The target is an anti-anti-sigma factor from Nonomuraea solani, possibly a single domain of it, with the sequence: MYGRHPPLTDVTLVPHPLGLKVTGEIDYANRHVLAGALDQALQTGKQDLRLDLSGLTFIDVAGMRVIVAGAGRLPQGRRLILAPVSPQARRLLTLTGWRHASGLHMP

The starting binder is a 115-residue nanobody (VHH) with the sequence: QVQLVESGGGLVQAGGSLRLSCAASGFTFNPLIIAWYRQAPGKEREWVAAIFVLIGDLKYADSVKGRFTISRDNAKNTVYLQMNSLKPEDTAVYYCYVSGRRSYWGQGTQVTVSA

Predicted structure:
């Protein structure tokens, strides 16, 4: 991607098991789309929600906070499962200390 | 295969109005997220408005709140962006975005707002 803007973020539904797949980059221009998609998924099911971040090439701290806040809104016994994560997302979760945030699970 | 075709762009003087349409076609069209984005020359593409279909929520970027309205007509598989009180800063290519089990982008429609 020399000399180009990063790819646009895509957020898509994975039905079984219930989850979302996020590809591209998350920044100020699109984190509201991620937030809304999480809100929908959290309201439409009672099972653990899976979030596939393998195609995520970049996420900023505010974008990761959207994910962590979503996990924190889950009732006890329900988890937001980050599987798989990209190397950048894993490093950011480690640096922020959010790897073990309430409701969040990284297998 | 879903296809998205935007229309309704054009030239307009500041203070004017335009209505953008995004027609969707294809066998299975069950959107989860419907959004409009725009990209001004030399700038990154930015989110403008969205419908979160399952919860019925509408969201707008701060720069367009009170001036733009996103809507849809389910019978026509069409999404609209009503743009009122247009400003030169609204000049951009406007893109329709739809996401469900897959995501799709339209090719864009040019909106130019003259002073």
């Amino acid at each position: 991607m020399y000399g180009r803007h990063p790819p646009l973020t895509d957020v898509t539904l994975v039905p079984h098991p219930l989850g979302l797949k996020v590809t591209g980059e998350i920044d100020y221009a699109n984190r509201h789309v991620l937030a809304g998609a999480l809100d929908q998924a959290l309201q439409t099911g009672k099972q653990d929600l899976r979030l596939d971040l393998s195609g995520l090439t970049f996420i900023d701290v505010a974008g990761m906070r959207v994910i962590v806040a979503g996990a924190g809104r889950l009732p006890q016994g329900r988890r937001l499962i980050l599987a798989p994560v990209s190397p950048q997302a894993r490093r950011l979760l480690t640096l922020t200390g959010w790897r073990h945030a309430s409701g969040l699970h990284m297998p | 295969q879903v296809q998205l075709v935007e229309s309704g762009g054009g030239l307009v003087q500041a203070g004017g109005s335009l209505r953008l349409s995004c027609a969707a076609s294809g066998f299975t069209f069950n959107p989860l997220i419907i959004a409009w984005y725009r990209q001004a020359p030399g700038k990154e593409r930015e989110w403008v408005a969205a419908i979160f279909v399952l919860i019925g929520d509408l969201k707008y970027a701060d720069s367009v709140k009170g001036r733009f309205t996103i809507s849809r007509d389910n019978a026509k598989n069409t999404v609209y962006l009503q743009m009122n009180s247009l400003k030169p800063e609204d000049t951009a290519v406007y893109y329709c975005y739809v996401s469900g089990r897959r995501s799709y982008w339209g090719q864009g429609t040019q909106v130019t707002v003259s002073a």

Both chains are numbered sequentially, without an antibody numbering scheme. The site on the target combines a strand segment from Thr9 to Leu13, a helical face from His32 to Thr44, and neighboring residues such as Leu8 and Ala29. At the start, the binder's CDR3 hydrogen bonds to the strand, CDR2 lies against the helix, and CDR1 reaches both. Binder framework residue Trp47 rests on target His32 and Val33, while Arg45 and Trp105 meet target Leu8.

All structures here are computed, and every statement about binding rests on a prediction for the interface, with nothing measured. Each round makes one or more replacements in the baseline, meaning the best design so far, and is compared with it.

Round 1 makes the replacement Phe52His in CDR2, where the phenylalanine packs against Gly36 of the target helix. The change is predicted to be strongly deleterious, and the baseline stands. The variant has no reliable pose, so its contacts cannot be assigned. Glycine leaves a flat patch of helix exposed, which a phenyl ring can cover. The smaller, polar imidazole probably covers it less well and costs more to remove from water.

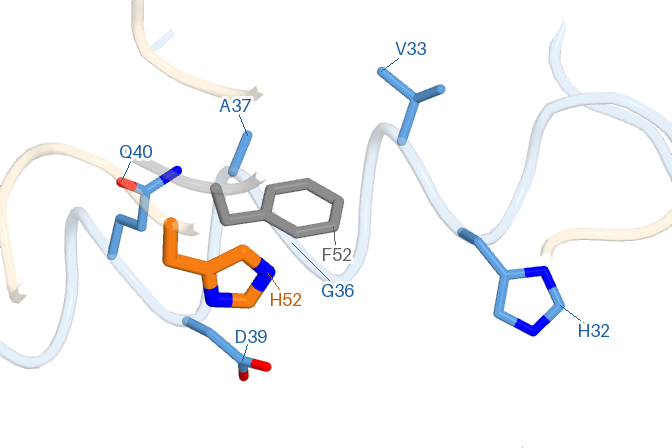
Phe52His is shown with the old side chain in gray, the new one in orange, and target residues His32, Val33, Gly36, Ala37, Asp39 and Gln40 in blue. Each close-up shows one of several predicted models, with close polar atoms joined by dashes; the text goes by what most predictions agree on, which may be fewer bonds.

In round 2, Tyr97Trp alters a CDR3 residue whose side chain hydrogen bonds to the backbone of target Val11. The predicted effect is positive, and Trp97 enters the baseline. The hydrogen bond is gone, but the indole packs against target Val33, and binder Ile33 gains contact with target Ala37. Added nonpolar packing against the helix appears to outweigh the lost bond to the strand.

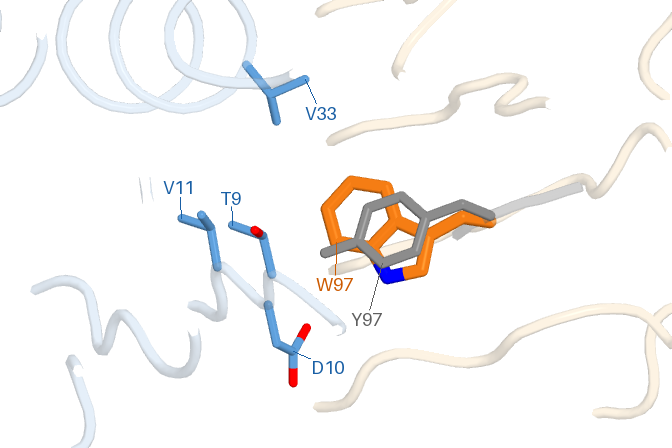
Tyr97Trp is shown beside target Thr9, Asp10, Val11 and Val33.

Round 3 introduces Arg101Thr, also in CDR3, at a position that leans on target Pro15. This replacement is predicted to stabilize the complex and is carried forward. Thr101 touches the same proline, so the contacts do not explain the gain. One possibility is that a short side chain provides this packing without the cost of ordering a long, charged one.

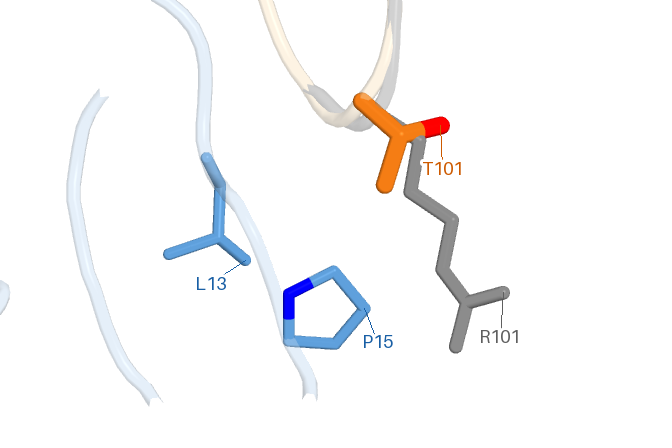
Arg101Thr is shown with target Leu13 and Pro15.

Round 4 returns to CDR2 with Phe52Asn; in the current baseline, the phenyl ring covers target Gly36 and Ala37. A large destabilization is predicted, and Phe52 is retained. No dependable binding mode emerges. A small amide offers little nonpolar surface to glycine and alanine, and it would bring hydrogen-bonding groups to a patch with few partners for them.

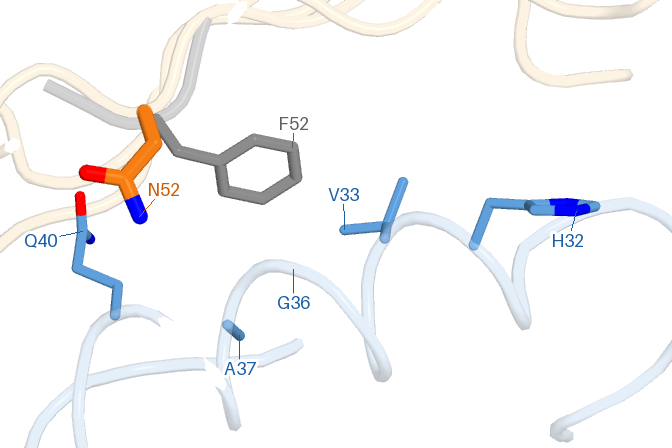
Phe52Asn, laid onto the earlier design's pose, is shown against target His32, Val33, Gly36, Ala37 and Gln40.

The replacement in round 5 is Leu32Asp in CDR1. The leucine side chain packs on target Leu13, and its backbone hydrogen bonds to target Gln40. The predicted effect is strongly negative, and the variant is set aside. Its position on the target is uncertain. Aspartate could in principle keep the backbone bond, so the likelier problem is a carboxylate pressed against a hydrophobic target side chain.

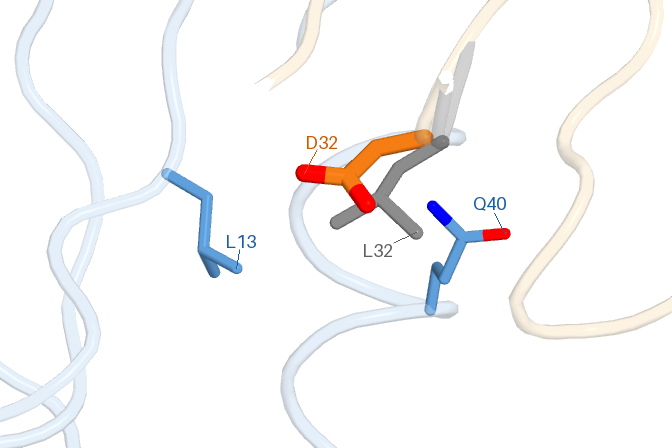
Leu32Asp is superimposed on the earlier design's pose, next to target Leu13 and Gln40.

Round 6 combines Thr101Arg and Ser103Pro in CDR3. Thr101 contacts target Pro15, and Ser103 hydrogen bonds to target Asp10. Together they are predicted to be highly deleterious, and neither is kept. The pair yields no trustworthy complex. Restoring arginine alone would simply recreate the round 2 design, which falls short of the baseline by a smaller margin, so the proline probably accounts for the additional loss. It has no hydroxyl to offer Asp10 and also constrains the loop backbone.

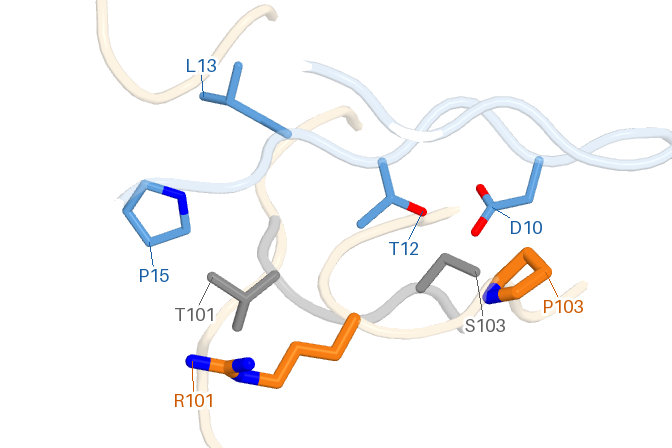
Thr101Arg and Ser103Pro are shown with target Asp10, Thr12, Leu13 and Pro15.

In round 7, Phe52Lys exchanges the ring lying over target Gly36 and Ala37 for a flexible, positively charged chain. This is predicted to destabilize the complex severely, leaving the baseline unchanged. The nanobody cannot be placed with confidence. Lysine has a partly aliphatic side chain, but it presents no flat face, and the glycine and alanine offer nothing to balance its charge.

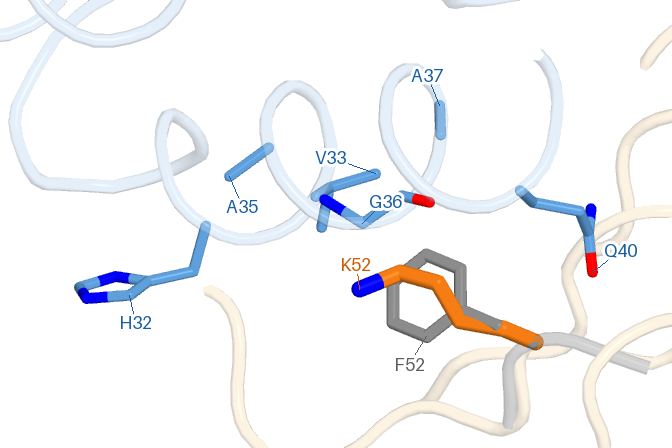
Phe52Lys, placed on the earlier design's pose, is shown with target His32, Val33, Ala35, Gly36, Ala37 and Gln40.

Round 8 tests Ser103Leu on its own, at the serine that hydrogen bonds to target Asp10. The predicted effect is large and negative, so the serine stays. Again there is no well-defined pose. Leucine, like proline, cannot donate a side-chain hydrogen bond, and it would put hydrocarbon beside a carboxylate. Both results are consistent with a need for a small polar residue here.

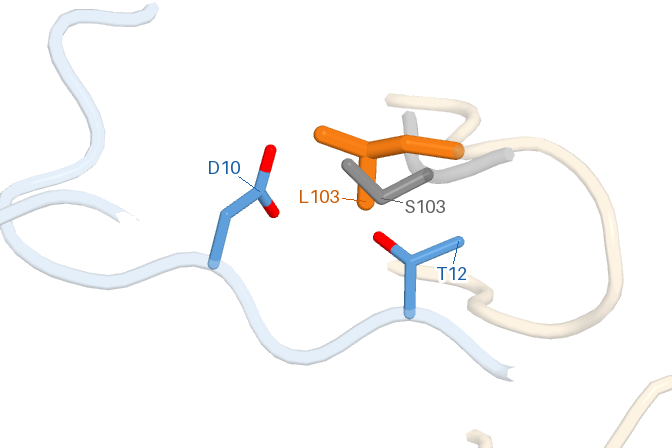
Ser103Leu is shown near target Asp10 and Thr12.

Round 9 pairs Leu32Glu with Arg102Trp. Leu32 packs on target Leu13 and bonds through its backbone to target Gln40, whereas Arg102 in CDR3 only grazes target Thr12. The combination is predicted to be strongly deleterious and is discarded. With no credible pose, the two effects cannot be separated. The resemblance to Leu32Asp makes the acid beside Leu13 a reasonable suspect, although the bulky tryptophan may also contribute.

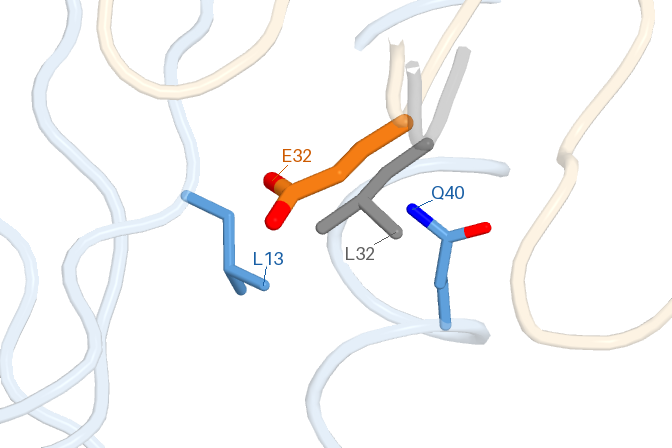
Leu32Glu is shown with target Leu13 and Gln40.

Round 10 makes two conservative replacements, Leu32Ile and Phe52Tyr, at the residues that pack on target Leu13 and on target Gly36 and Ala37, respectively. The pair is predicted to destabilize the complex substantially, and the baseline is retained. Ile32 nevertheless keeps the Leu13 contact and the backbone bond to Gln40. Tyr52 still covers Gly36 and Ala37 and adds a hydrogen bond to the backbone of target His32, while binder Trp105 gains contact with target Pro6. These contacts do not account for the loss, and neither replacement can be singled out. Altered branching or an added hydroxyl may disturb a close fit, even when the same partners remain in reach.

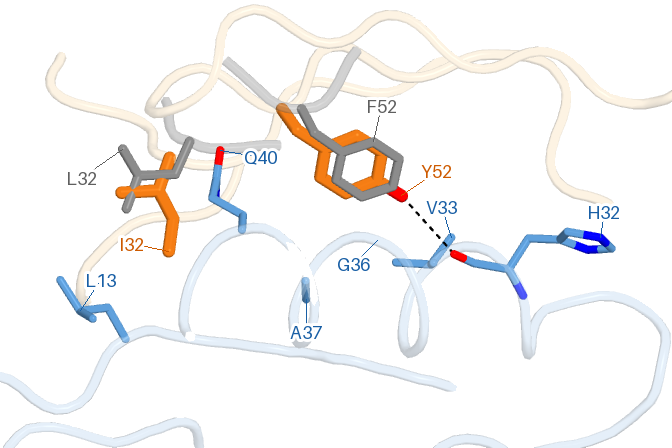
Leu32Ile and Phe52Tyr are shown among target Leu13, His32, Val33, Gly36, Ala37 and Gln40.

In round 11, Arg102His changes the CDR3 residue that brushes target Thr12. The replacement is predicted to be neutral, and the baseline keeps arginine. Histidine makes the same marginal contact, suggesting that this position lies at the rim of the interface and that the arginine's charge contributes little.

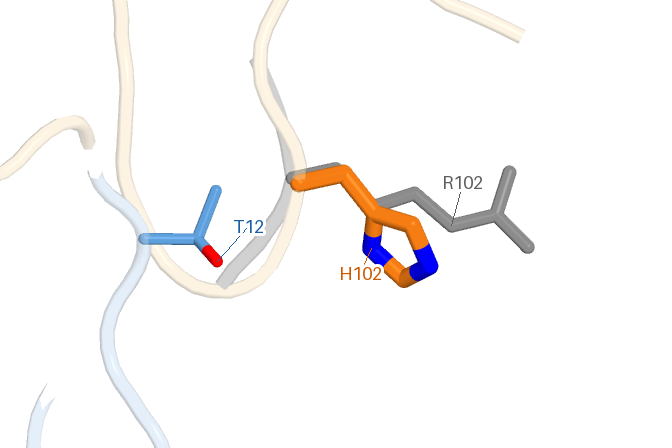
Arg102His is shown alongside target Thr12.

Round 12 introduces Ser99Arg in CDR3, where the serine hydrogen bonds to the backbone of target Val11. The predicted effect is sharply negative, and Ser99 remains. The variant lacks a convincing docked arrangement. A serine bond to the target backbone implies a close approach, so arginine probably has too little room. It might also displace neighboring binder Gly100, which pairs backbone to backbone with target Leu13.

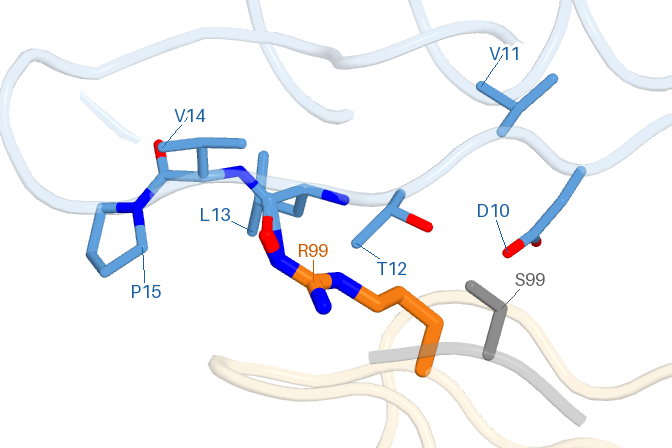
Ser99Arg is shown along the target segment from Asp10 to Pro15.

Round 13 examines Ile55Thr in CDR2, where isoleucine rests on target Gln40 and Gln43. Essentially no change in stability is predicted, and the replacement is not adopted. Threonine packs on the same glutamines. Both side chains are compact and beta-branched, and against these polar neighbors shape may matter more than hydrophobicity.

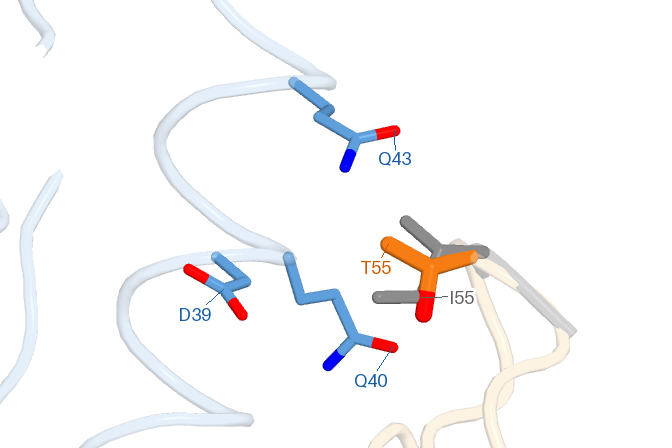
Ile55Thr is shown with target Asp39, Gln40 and Gln43.

Round 14 makes the replacement Ile55Tyr at the same contact with target Gln40 and Gln43. It is predicted to be markedly deleterious, so Ile55 is kept. Tyrosine packs on Gln43 and hydrogen bonds to its backbone, but it no longer packs on Gln40. The long ring seems unable to sit where the branched side chains do, and the new bond apparently does not compensate.

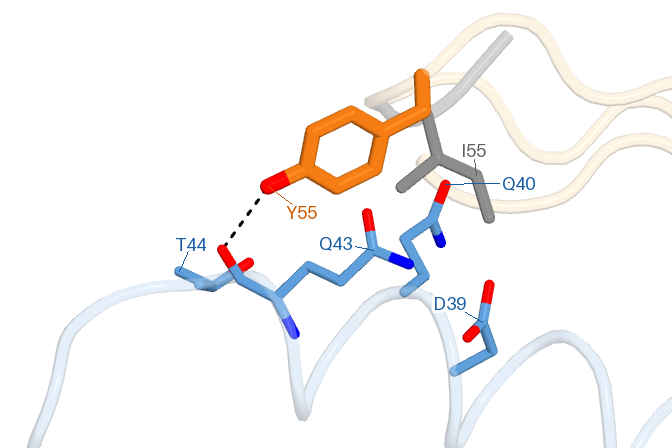
Ile55Tyr is shown with target Asp39, Gln40, Gln43 and Thr44.

In round 15, Phe52Leu substitutes an aliphatic side chain for the ring on target Gly36 and Ala37. The complex is predicted to be greatly destabilized, and the baseline is unaffected. No pose is assigned with confidence. Since leucine is nonpolar, hydrophobicity alone seems insufficient. Taken with the histidine, asparagine and lysine variants, the result points to the combined size, flatness and nonpolar character of the phenyl ring.

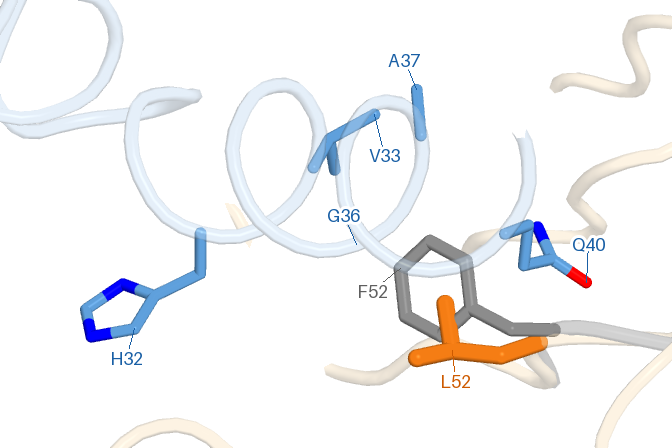
Phe52Leu is shown over target His32, Val33, Gly36, Ala37 and Gln40.

Round 16 combines Phe29Ser in CDR1 with Leu54Trp in CDR2. Phe29 has no persistent target contact, while Leu54 packs on target Gln40 and forms a backbone hydrogen bond to it. The pair is predicted to be beneficial, and both replacements join the baseline. Ser29 likewise makes no lasting contact. Trp54 keeps the backbone bond and spreads across target Leu13, Gln40, Ala41 and Thr44, and binder Phe52 now also reaches Gln40. Elsewhere, binder Ile33 loses contact with target Ala37, binder Trp47 loses its backbone bond to target Ala29, and binder Glu44 is no longer close to the like-charged target Asp27. An indole bridging strand and helix is a plausible source of the gain, but neither replacement is tested alone, and Ser29 could act through the shape of CDR1.

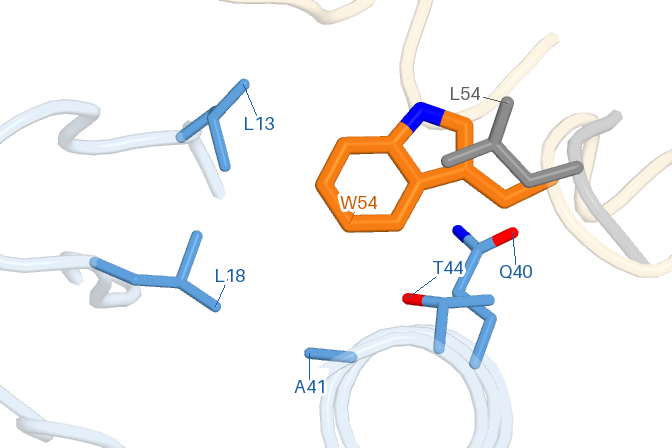
Leu54Trp is shown with target Leu13, Leu18, Gln40, Ala41 and Thr44.

Round 17 introduces Val53Pro in CDR2, where the valine backbone hydrogen bonds to target Gln40. The predicted effect is positive, and Pro53 is carried forward. Proline, which has no backbone NH, lacks this bond and only skims Gln40. Binder Leu32, however, gains packing against target Val11, Thr12 and Leu20, while binder Trp97 loses its contact with target Val33. The benefit is probably indirect: proline may stiffen CDR2 in a shape that lets the adjacent CDR1 settle more deeply against the strand.

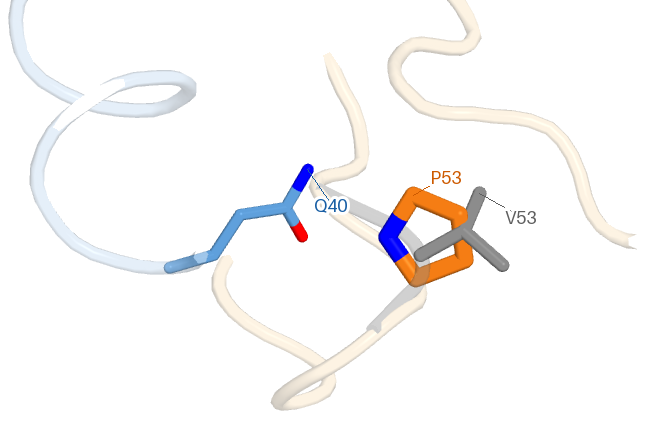
Val53Pro is shown next to target Gln40.

The round 17 design is the best overall. It carries Phe29Ser, Val53Pro, Leu54Trp, Tyr97Trp and Arg101Thr, has a confidently modelled interface, and is predicted to form a much more stable complex than the starting nanobody.

Its sequence is: QVQLVESGGGLVQAGGSLRLSCAASGFTSNPLIIAWYRQAPGKEREWVAAIFPWIGDLKYADSVKGRFTISRDNAKNTVYLQMNSLKPEDTAVYYCWVSGTRSYWGQGTQVTVSA

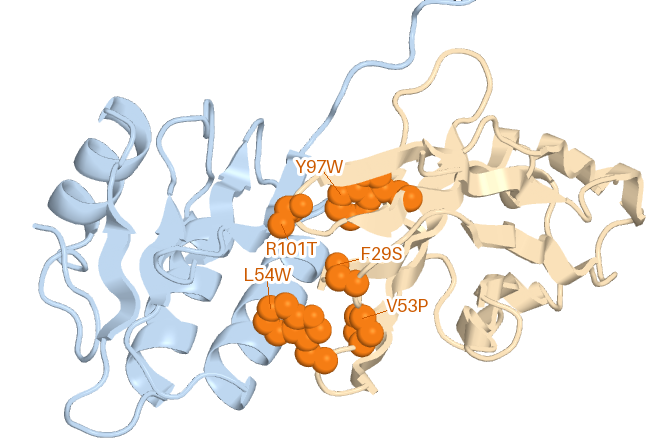
The whole final complex is shown with the target in pale blue, the binder in pale orange, and side chains that differ from the start as orange spheres.

For this target, the predictions favor a binder that packs nonpolar side chains across the strand and helix while hydrogen bonding along the strand. In the binder, position 52 favors phenylalanine over target Gly36 and Ala37, and position 32 favors leucine against target Val11, Leu13 and Leu20. Tryptophan at 54, introduced together with Ser29, spans target Leu13 and the helix from Gln40 to Thr44, with proline favored beside it at 53. In CDR3, Ser99 and Gly100 bond to the target backbone and Ser103 to target Asp10, and both serines appear to need their small size and hydroxyl. Trp97 and Thr101 are each favored when introduced, although neither is a prominent contact in the final model. Binder Ile33 and Trp47 add packing that no round tests.

There is some latitude at position 55, which accepts compact isoleucine or threonine, and at 102, which accepts arginine or histidine. The predictions argue against polar, charged or aliphatic substitutes for Phe52, an acid at 32, a long side chain at 99, leucine or proline at 103, and a large ring at 55. They also caution against judging a replacement by hydrogen bonds alone: variants that gain one can be predicted to bind less well, whereas Tyr97Trp and Val53Pro each give one up, gain packing, and are predicted to stabilize the complex.